# Nanobody mutations at the interface with a DUF6597 protein

The target was a DUF6597 domain-containing protein from Bacteroidota.

Target sequence: MSKYQISYLSKRPLARLNPLIESIWMVTNDAEQSIDGIILPDGKIDLFLFLDEQDHFEIFISGICDEPIRKPAFPKSRMFAVSFYPTAAEYLFKQSFADLRNKRHVFETHFIGFAKRI

Starting nanobody, numbered sequentially along the chain: QVQLVESGGGLVQAGGSLRLSCAASGFTLSDSLVWWYRQAPGKEREWVAAIYLGDDSTWYADSVKGRFTISRDNAKNTVYLQMNSLKPEDTAVYYCNVNRGIARYFYPSYWGQGTQVTVSA

Structure prediction before any mutation:
């Protein structure tokens, strides 16, 4: 069996956030190679923060998905995620996520003051 | 020591049915994500159906929705693909793939050797 250098961490949010956020989780690939990964849909809205080894990161949000999503763990990368209950996400971001079903969008400045900050 | 064995393939007339099995030995399937893929000659491998054994959630490719059903038998450590209303386009080698992981992130762990399904007109 090949060695995988994938690690997964999950934490519960602070108690005040439990009604809004189901989990906070991270996938780390410390290997030099991509690993074909899959994220199961669980009826949540996910905010992803992706960090590469060049100190750049991207923020994107995924709507509810009907199918497992292929998501490679790129070499030397981390993917941090916050999984929101759908009604909480719509409240916090002041929008419906129906148009993001099975889609992902790069996070833009119009979401609840989530401005891209350097 | 760890094996996945597909079975149940064969030759069938269009409109017929087959039931494929994916039996695991050397490990327990529970809480795995199991995919059925198929590959026709000269084509890319494509996914067909999946089941998450943690909660029995199932997913199907559009080309097989309503005709194929994926299921499991925990006592036999086996996943099944029931294929009804078969068409010549369903002719392919069918593979079972087991993905293990934690929480929501899964990665490929084991593949079977495949079973041939041939649907004649």
């Amino acid at each position: 069996m090949s060695k995988y250098q994938i690690s997964y961490l999950s934490k519960r949010p602070l108690a005040r956030l439990n009604p809004l956020i189901e989990s906070i989780w991270m996938v780390t690939n410390d290997a030099e190679q991509s690993i074909d990964g899959i994220i199961l849909p669980d009826g949540k809205i996910d905010l992803f923060l992706f960090l590469d080894e060049q100190d750049h990161f991207e923020i994107f949000i995924s709507g509810i998905c009907d199918e497992p999503i292929r998501k490679p763990a790129f070499p030397k990368s981390r993917m941090f995620a916050v999984s929101f209950y759908p009604t909480a996400a719509e409240y916090l971001f002041k929008q419906s996520f129906a148009d993001l079903r099975n889609k992902r969008h790069v996070f833009e400045t119009h979401f609840i003051g989530f401005a891209k900050r350097i | 020591q760890v094996q996945l064995v597909e079975s149940g393939g064969g030759l069938v007339q269009a409109g017929g049915s087959l039931r494929l099995s994916c039996a695991a030995s050397g490990f327990t399937l529970s809480d795995s994500l199991v995919w059925w893929y198929r590959q026709a000659p000269g084509k890319e491998r494509e996914w067909v159906a999946a089941i998450y054994l943690g909660d029995d959630s199932t997913w199907y490719a559009d080309s097989v929705k309503g005709r194929f059903t994926i299921s499991r038998d925990n006592a036999k450590n086996t996943v099944y693909l029931q294929m009804n209303s078969l068409k010549p386009e369903d002719t392919a080698v069918y593979y079972c793939n087991v993905n293990r992981g934690i929480a929501r992130y899964f990665y490929p762990s084991y593949w079977g050797q495949g079973t041939q399904v041939t649907v004649s007109a």

All structures and outcomes reflect a computational prediction of the interface, not laboratory measurements.

## CDR1

The first candidate changed L to G at position 33, where the binder's leucine had rested on target I38 and L40. The predicted consequence for complex formation was a loss, so the starting design remained the template, the best design so far. No reliable pose emerged; glycine probably removed useful hydrophobic cover.

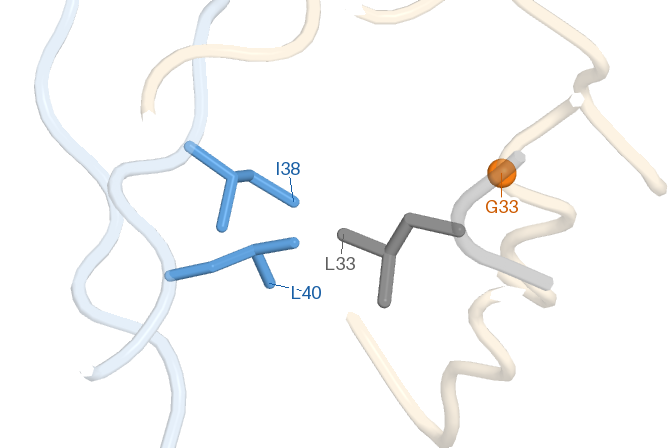
L to G at position 33, with the old side chain gray, the new residue orange, and target I38 and L40 blue. These views use one predicted model apiece and draw its polar contacts as dashes; some don't hold up in repeat predictions, and the text doesn't count them.

W to E at position 35 replaced a tryptophan lying against target I38 and P68. The variant behaved as a greatly improved binder in the prediction and became the template. E35 formed a salt bridge with target R70, suggesting that complementary charge suited this site better than aromatic bulk.

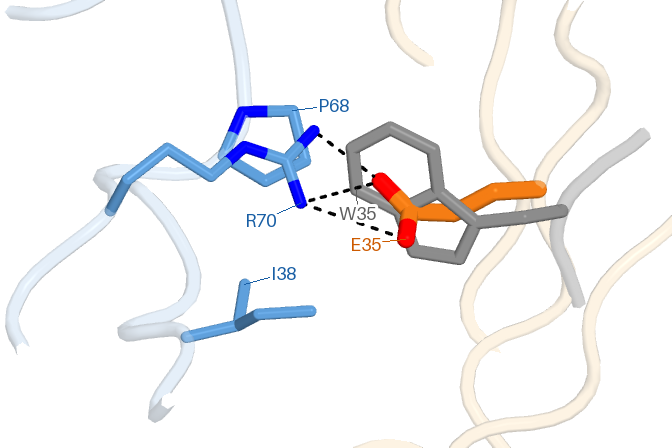
W to E at position 35, with target I38, P68 and R70.

## CDR3 and the CDR2 aromatics

Y to Q at position 107 altered a CDR3 residue that touched target Y4, I6 and I35. Assessed computationally, the binder underperformed the template. Glutamine still reached Y4 and I6 but not I35, and was presumably a poorer match than a ring for this hydrophobic patch.

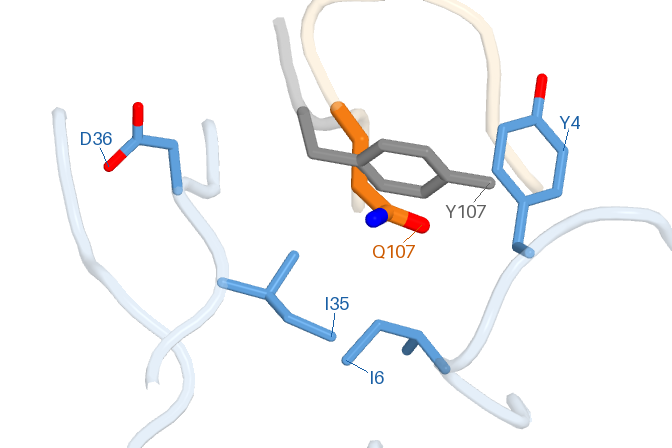
Y to Q at position 107, with target Y4, I6, I35 and D36.

The next candidate combined Y to F at position 52 with Y to G at position 107. Y52 had contacted target L40, and Y107 target Y4, I6 and I35. Predicted binding trailed far behind that of the template, with no dependable pose. Losing the ring at 107 was a plausible cause, although the mutations were not separated.

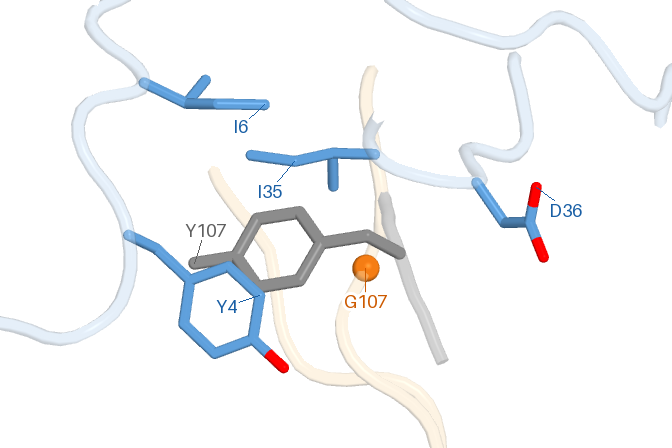
Y to G at position 107, with target Y4, I6, I35 and D36.

A to R at position 103, which adjoined target Y8, was paired with Y to L at position 107, over target Y4, I6 and I35. The modelled effect on complex formation was a loss. R103 kept Y8 and added a salt bridge to target E22 and a hydrogen bond to target S23. However, L107 missed Y4, and binder R104 lost a hydrogen bond to the target L40 backbone, which may together have outweighed the additions.

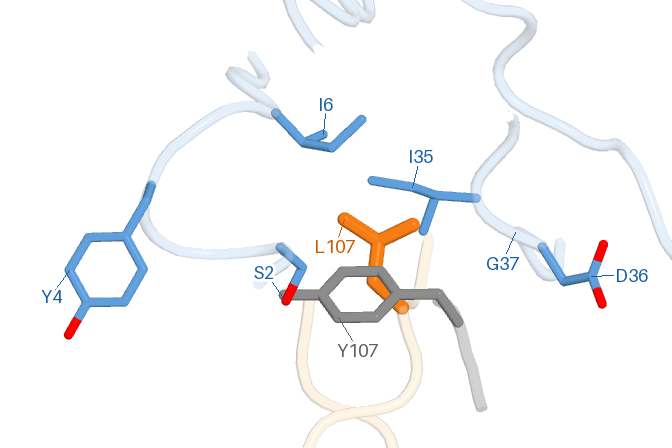
Y to L at position 107, with target Y4, I6 and I35.

R to M at position 104 replaced an arginine that formed salt bridges with target D42 and D46, hydrogen-bonded to S83 and the L40 backbone, and lay against W25. The variant was predicted to be a compromised binder. Methionine preserved packing against W25 and D42 and main-chain pairing with L40, but none of the polar side-chain interactions, and binder Y107 lost target I35. This acidic site apparently needed charge as well as shape.

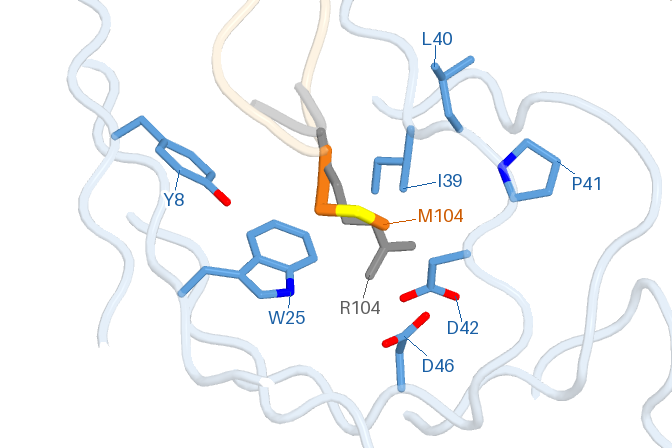
R to M at position 104, with target W25, L40, D42 and D46.

F to L at position 106 changed a residue that paired its backbone with target I38 and leaned on target L40. When modelled, this binder underperformed the template. Both interactions persisted and binder Y105 gained target A73, so the contacts did not explain the result.

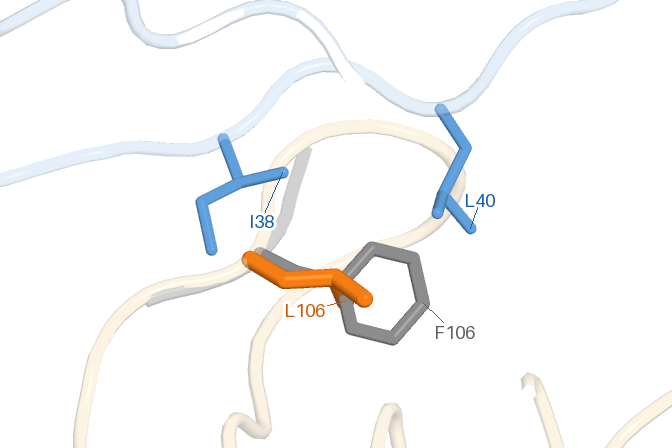
F to L at position 106, with target I38 and L40.

W to D at position 59 replaced a CDR2 tryptophan spread across target L40, P41, D66, E67 and P68. Computed binding fell far short of the template's, and the binder could not be placed with confidence. Aspartate probably both removed a broad packing surface and brought negative charge toward D66 and E67.

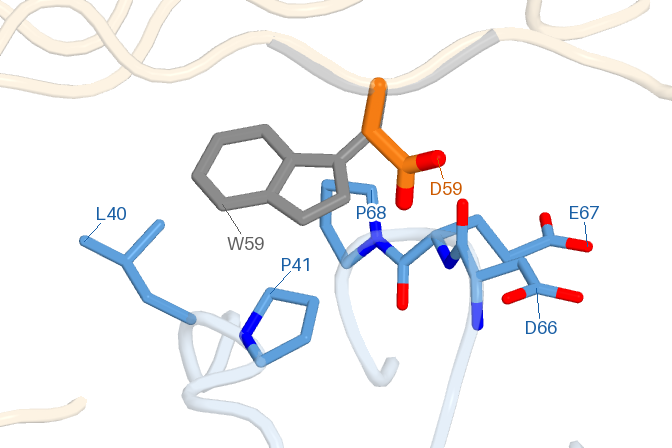
W to D at position 59, laid onto the template's pose, with target L40, P41, D66, E67 and P68.

A to G at position 103 came with F to Y at position 106. A103 had touched target Y8, and F106 target I38 and L40. The predicted consequence was a gain in complex formation, and both mutations entered the template. G103 only grazed Y8, while Y106 kept the earlier contacts and added packing against I38. Binder I102 reached target S7, and binder R104 traded its L40 hydrogen bonds and D42 packing for contact with target Y8 and a salt bridge to target E22. Either loop flexibility or the tyrosine might have been responsible.

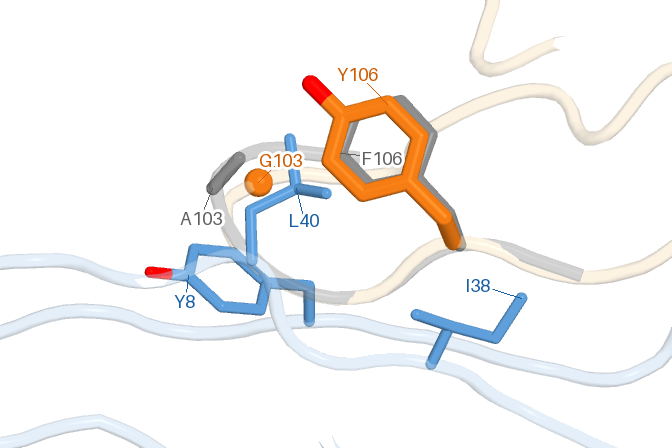
A to G at position 103 and F to Y at position 106, with target Y8, I38 and L40.

## The C-terminal side of CDR3

P to D at position 108 replaced a proline that sat against target D36. The variant behaved as an improved binder in the model and became the template. D108 met target Y4 through packing and a hydrogen bond, and binder L33, W47 and A50 gained contact with target P68. The contacts with target S7 and E22 disappeared, as did a hydrogen bond from binder W59 to the target D66 backbone. The Y4 bond and added packing around P68 plausibly more than compensated.

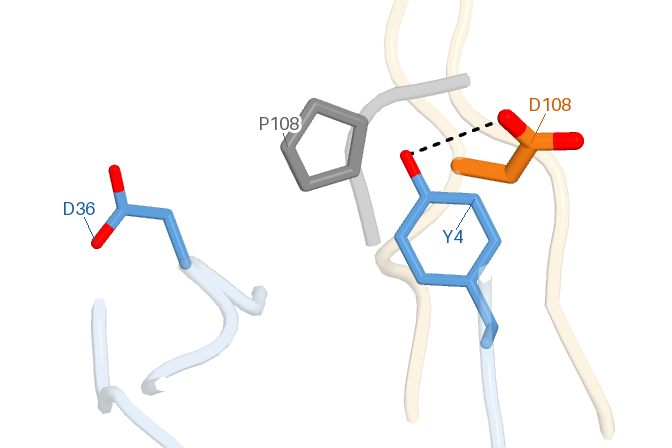
P to D at position 108, with target Y4 and D36.

Y to I at position 107 was combined with S to L at position 109. Y107 had covered target Y4, I6 and I35, whereas S109 merely brushed Y4. Assessed computationally, the binder underperformed the template. I107 retained the tyrosine's partners, L109 found no stable contact, and binder L33 and A50 lost target P68. An aliphatic group may have covered the patch less well than a ring, but its effect was not isolated.

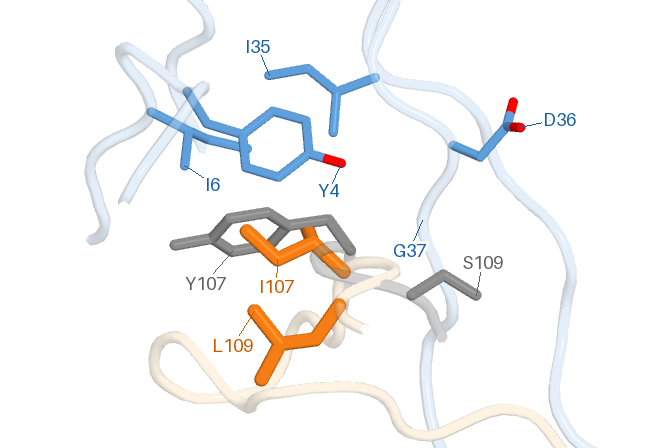
Y to I at position 107 and S to L at position 109, with target Y4, I6 and I35.

## Contacts along target residues 35 to 40

Y to P at position 105 replaced a tyrosine nestled among target I6, V27, G37, I38, I39 and A73 and hydrogen-bonded to the backbone of K71 and A73. Predicted binding trailed the template's by a wide margin, and no reliable pose was found. Proline could presumably neither fill this pocket nor supply those bonds.

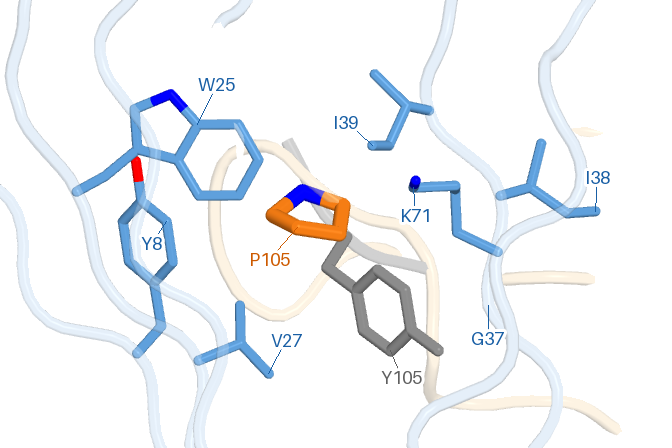
Y to P at position 105, with target V27, G37, I38, I39 and K71.

Y to L at position 105, in the same pocket, accompanied D to K at position 108, where aspartate had hydrogen-bonded to target Y4. The computed effect on complex formation was a large loss. L105 touched only target V27 and I39, K108 lay near the like-charged target R70, and binder W47 lost target E67 and P68. Both an underfilled pocket and repulsion could have contributed.

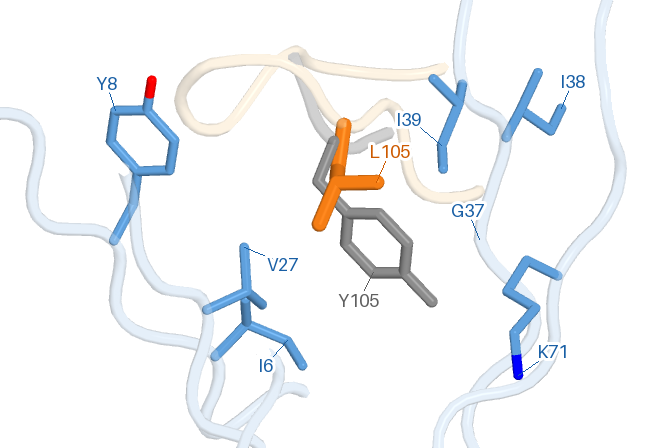
Y to L at position 105, with target I6, V27, I39 and K71.

Y to S at position 105 changed the pocket tyrosine alone. The variant was modelled as a severely compromised binder. Serine scarcely reached target I38 and I39, the pose shifted, and binder L33 and W47 lost target P68. A hydroxyl seemed insufficient without a ring to fill the pocket and carry it to the target backbone.

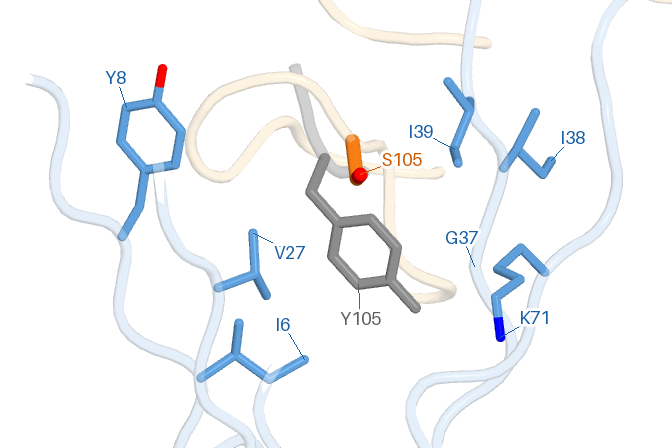
Y to S at position 105, with target V27, I38, I39 and K71.

Y to P at position 107 replaced the ring over target Y4, I6 and I35. In the prediction, the binder greatly underperformed the template. Proline retained only I6, and binder D108 lost its hydrogen bond to Y4. Reduced coverage and a constrained backbone were likely causes.

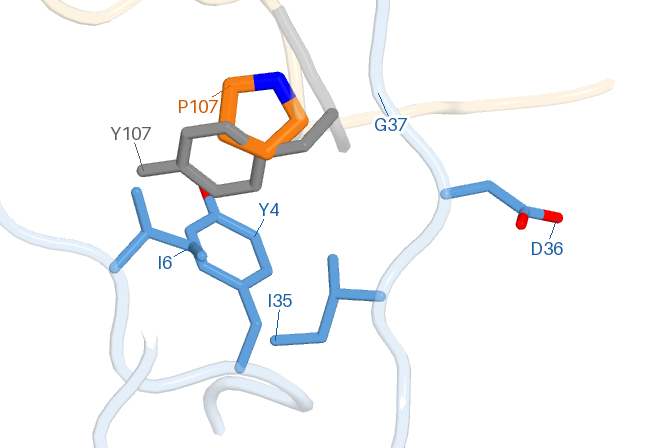
Y to P at position 107, with target Y4, I6 and I35.

Y to I at position 52 was paired with Y to D at position 106. Both tyrosines had touched target L40, and Y106 also paired with the target I38 backbone. Expected binding lagged far behind that of the template, with no trustworthy pose. A carboxylate beside these hydrophobic residues was probably costly, although position 52 may have shared responsibility.

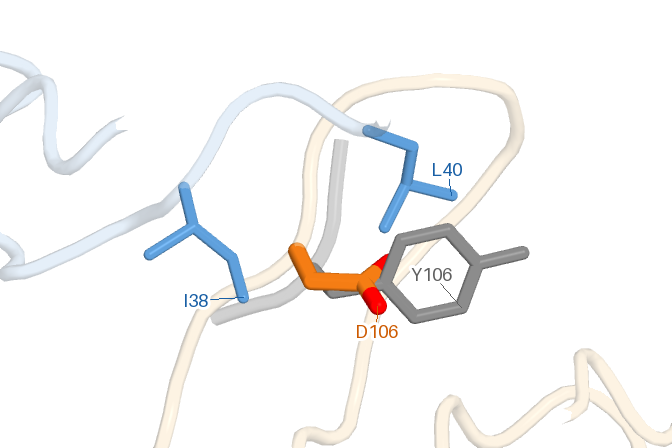
Y to D at position 106, with target I38 and L40.

R to H at position 104 was combined with Y to E at position 106. In this template, R104 engaged target Y8, W25, L40, D42, D46 and S83, and Y106 target I38 and L40. The predicted consequence for complex formation was a large loss. H104 kept Y8, W25 and main-chain pairing with L40 but lost the salt bridges and the S83 bond, while E106 retained the tyrosine's contacts. The missing positive charge, the acid beside L40, or both could have accounted for this.

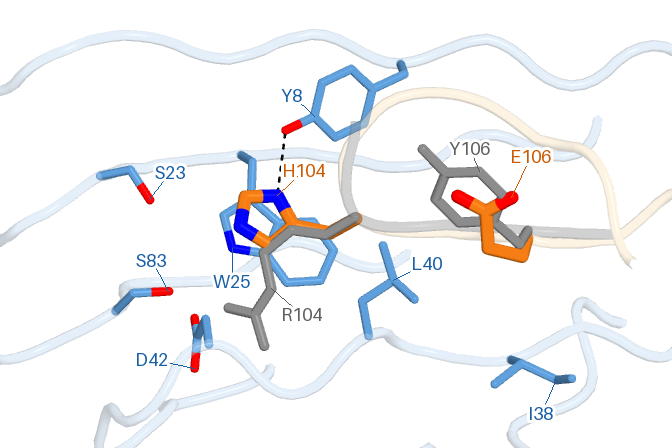
R to H at position 104 and Y to E at position 106, with target Y8, W25, I38, L40 and D42.

## The whole interface

The best design overall was: QVQLVESGGGLVQAGGSLRLSCAASGFTLSDSLVEWYRQAPGKEREWVAAIYLGDDSTWYADSVKGRFTISRDNAKNTVYLQMNSLKPEDTAVYYCNVNRGIGRYYYDSYWGQGTQVTVSA

It carried W to E at position 35, A to G at position 103, F to Y at position 106 and P to D at position 108. Its interface was modelled confidently, and its predicted binding far surpassed that of the starting design.

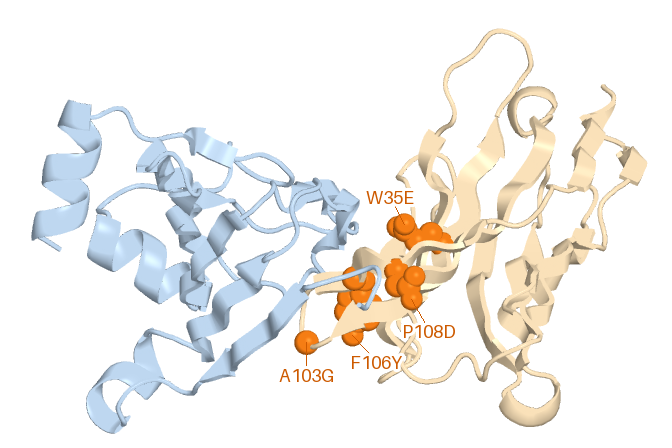
The final complex, with the target pale blue, the binder pale orange and the mutated side chains as orange spheres.

The predictions favored a CDR3 that paired its backbone with target I38 and L40. On that loop they preferred arginine at 104 for target D42 and D46, tyrosine at 105 to fill the pocket and reach the target K71 and A73 backbone, and aromatic rings at 106 and 107 over hydrophobic surface. Binder L33 and W59 supplied further packing. Acidic side chains were favored where they had a partner, at 35 for target R70 and at 108 for target Y4, while G103 and Y106 were supported only as a pair.

The predictions disfavored shrinking residues 33 or 59, neutralizing 104, and removing the rings at 105 to 107, especially by placing proline at 105 or 107. Acids at 106 and lysine at 108 also appeared best avoided, although that evidence came only from combined mutations.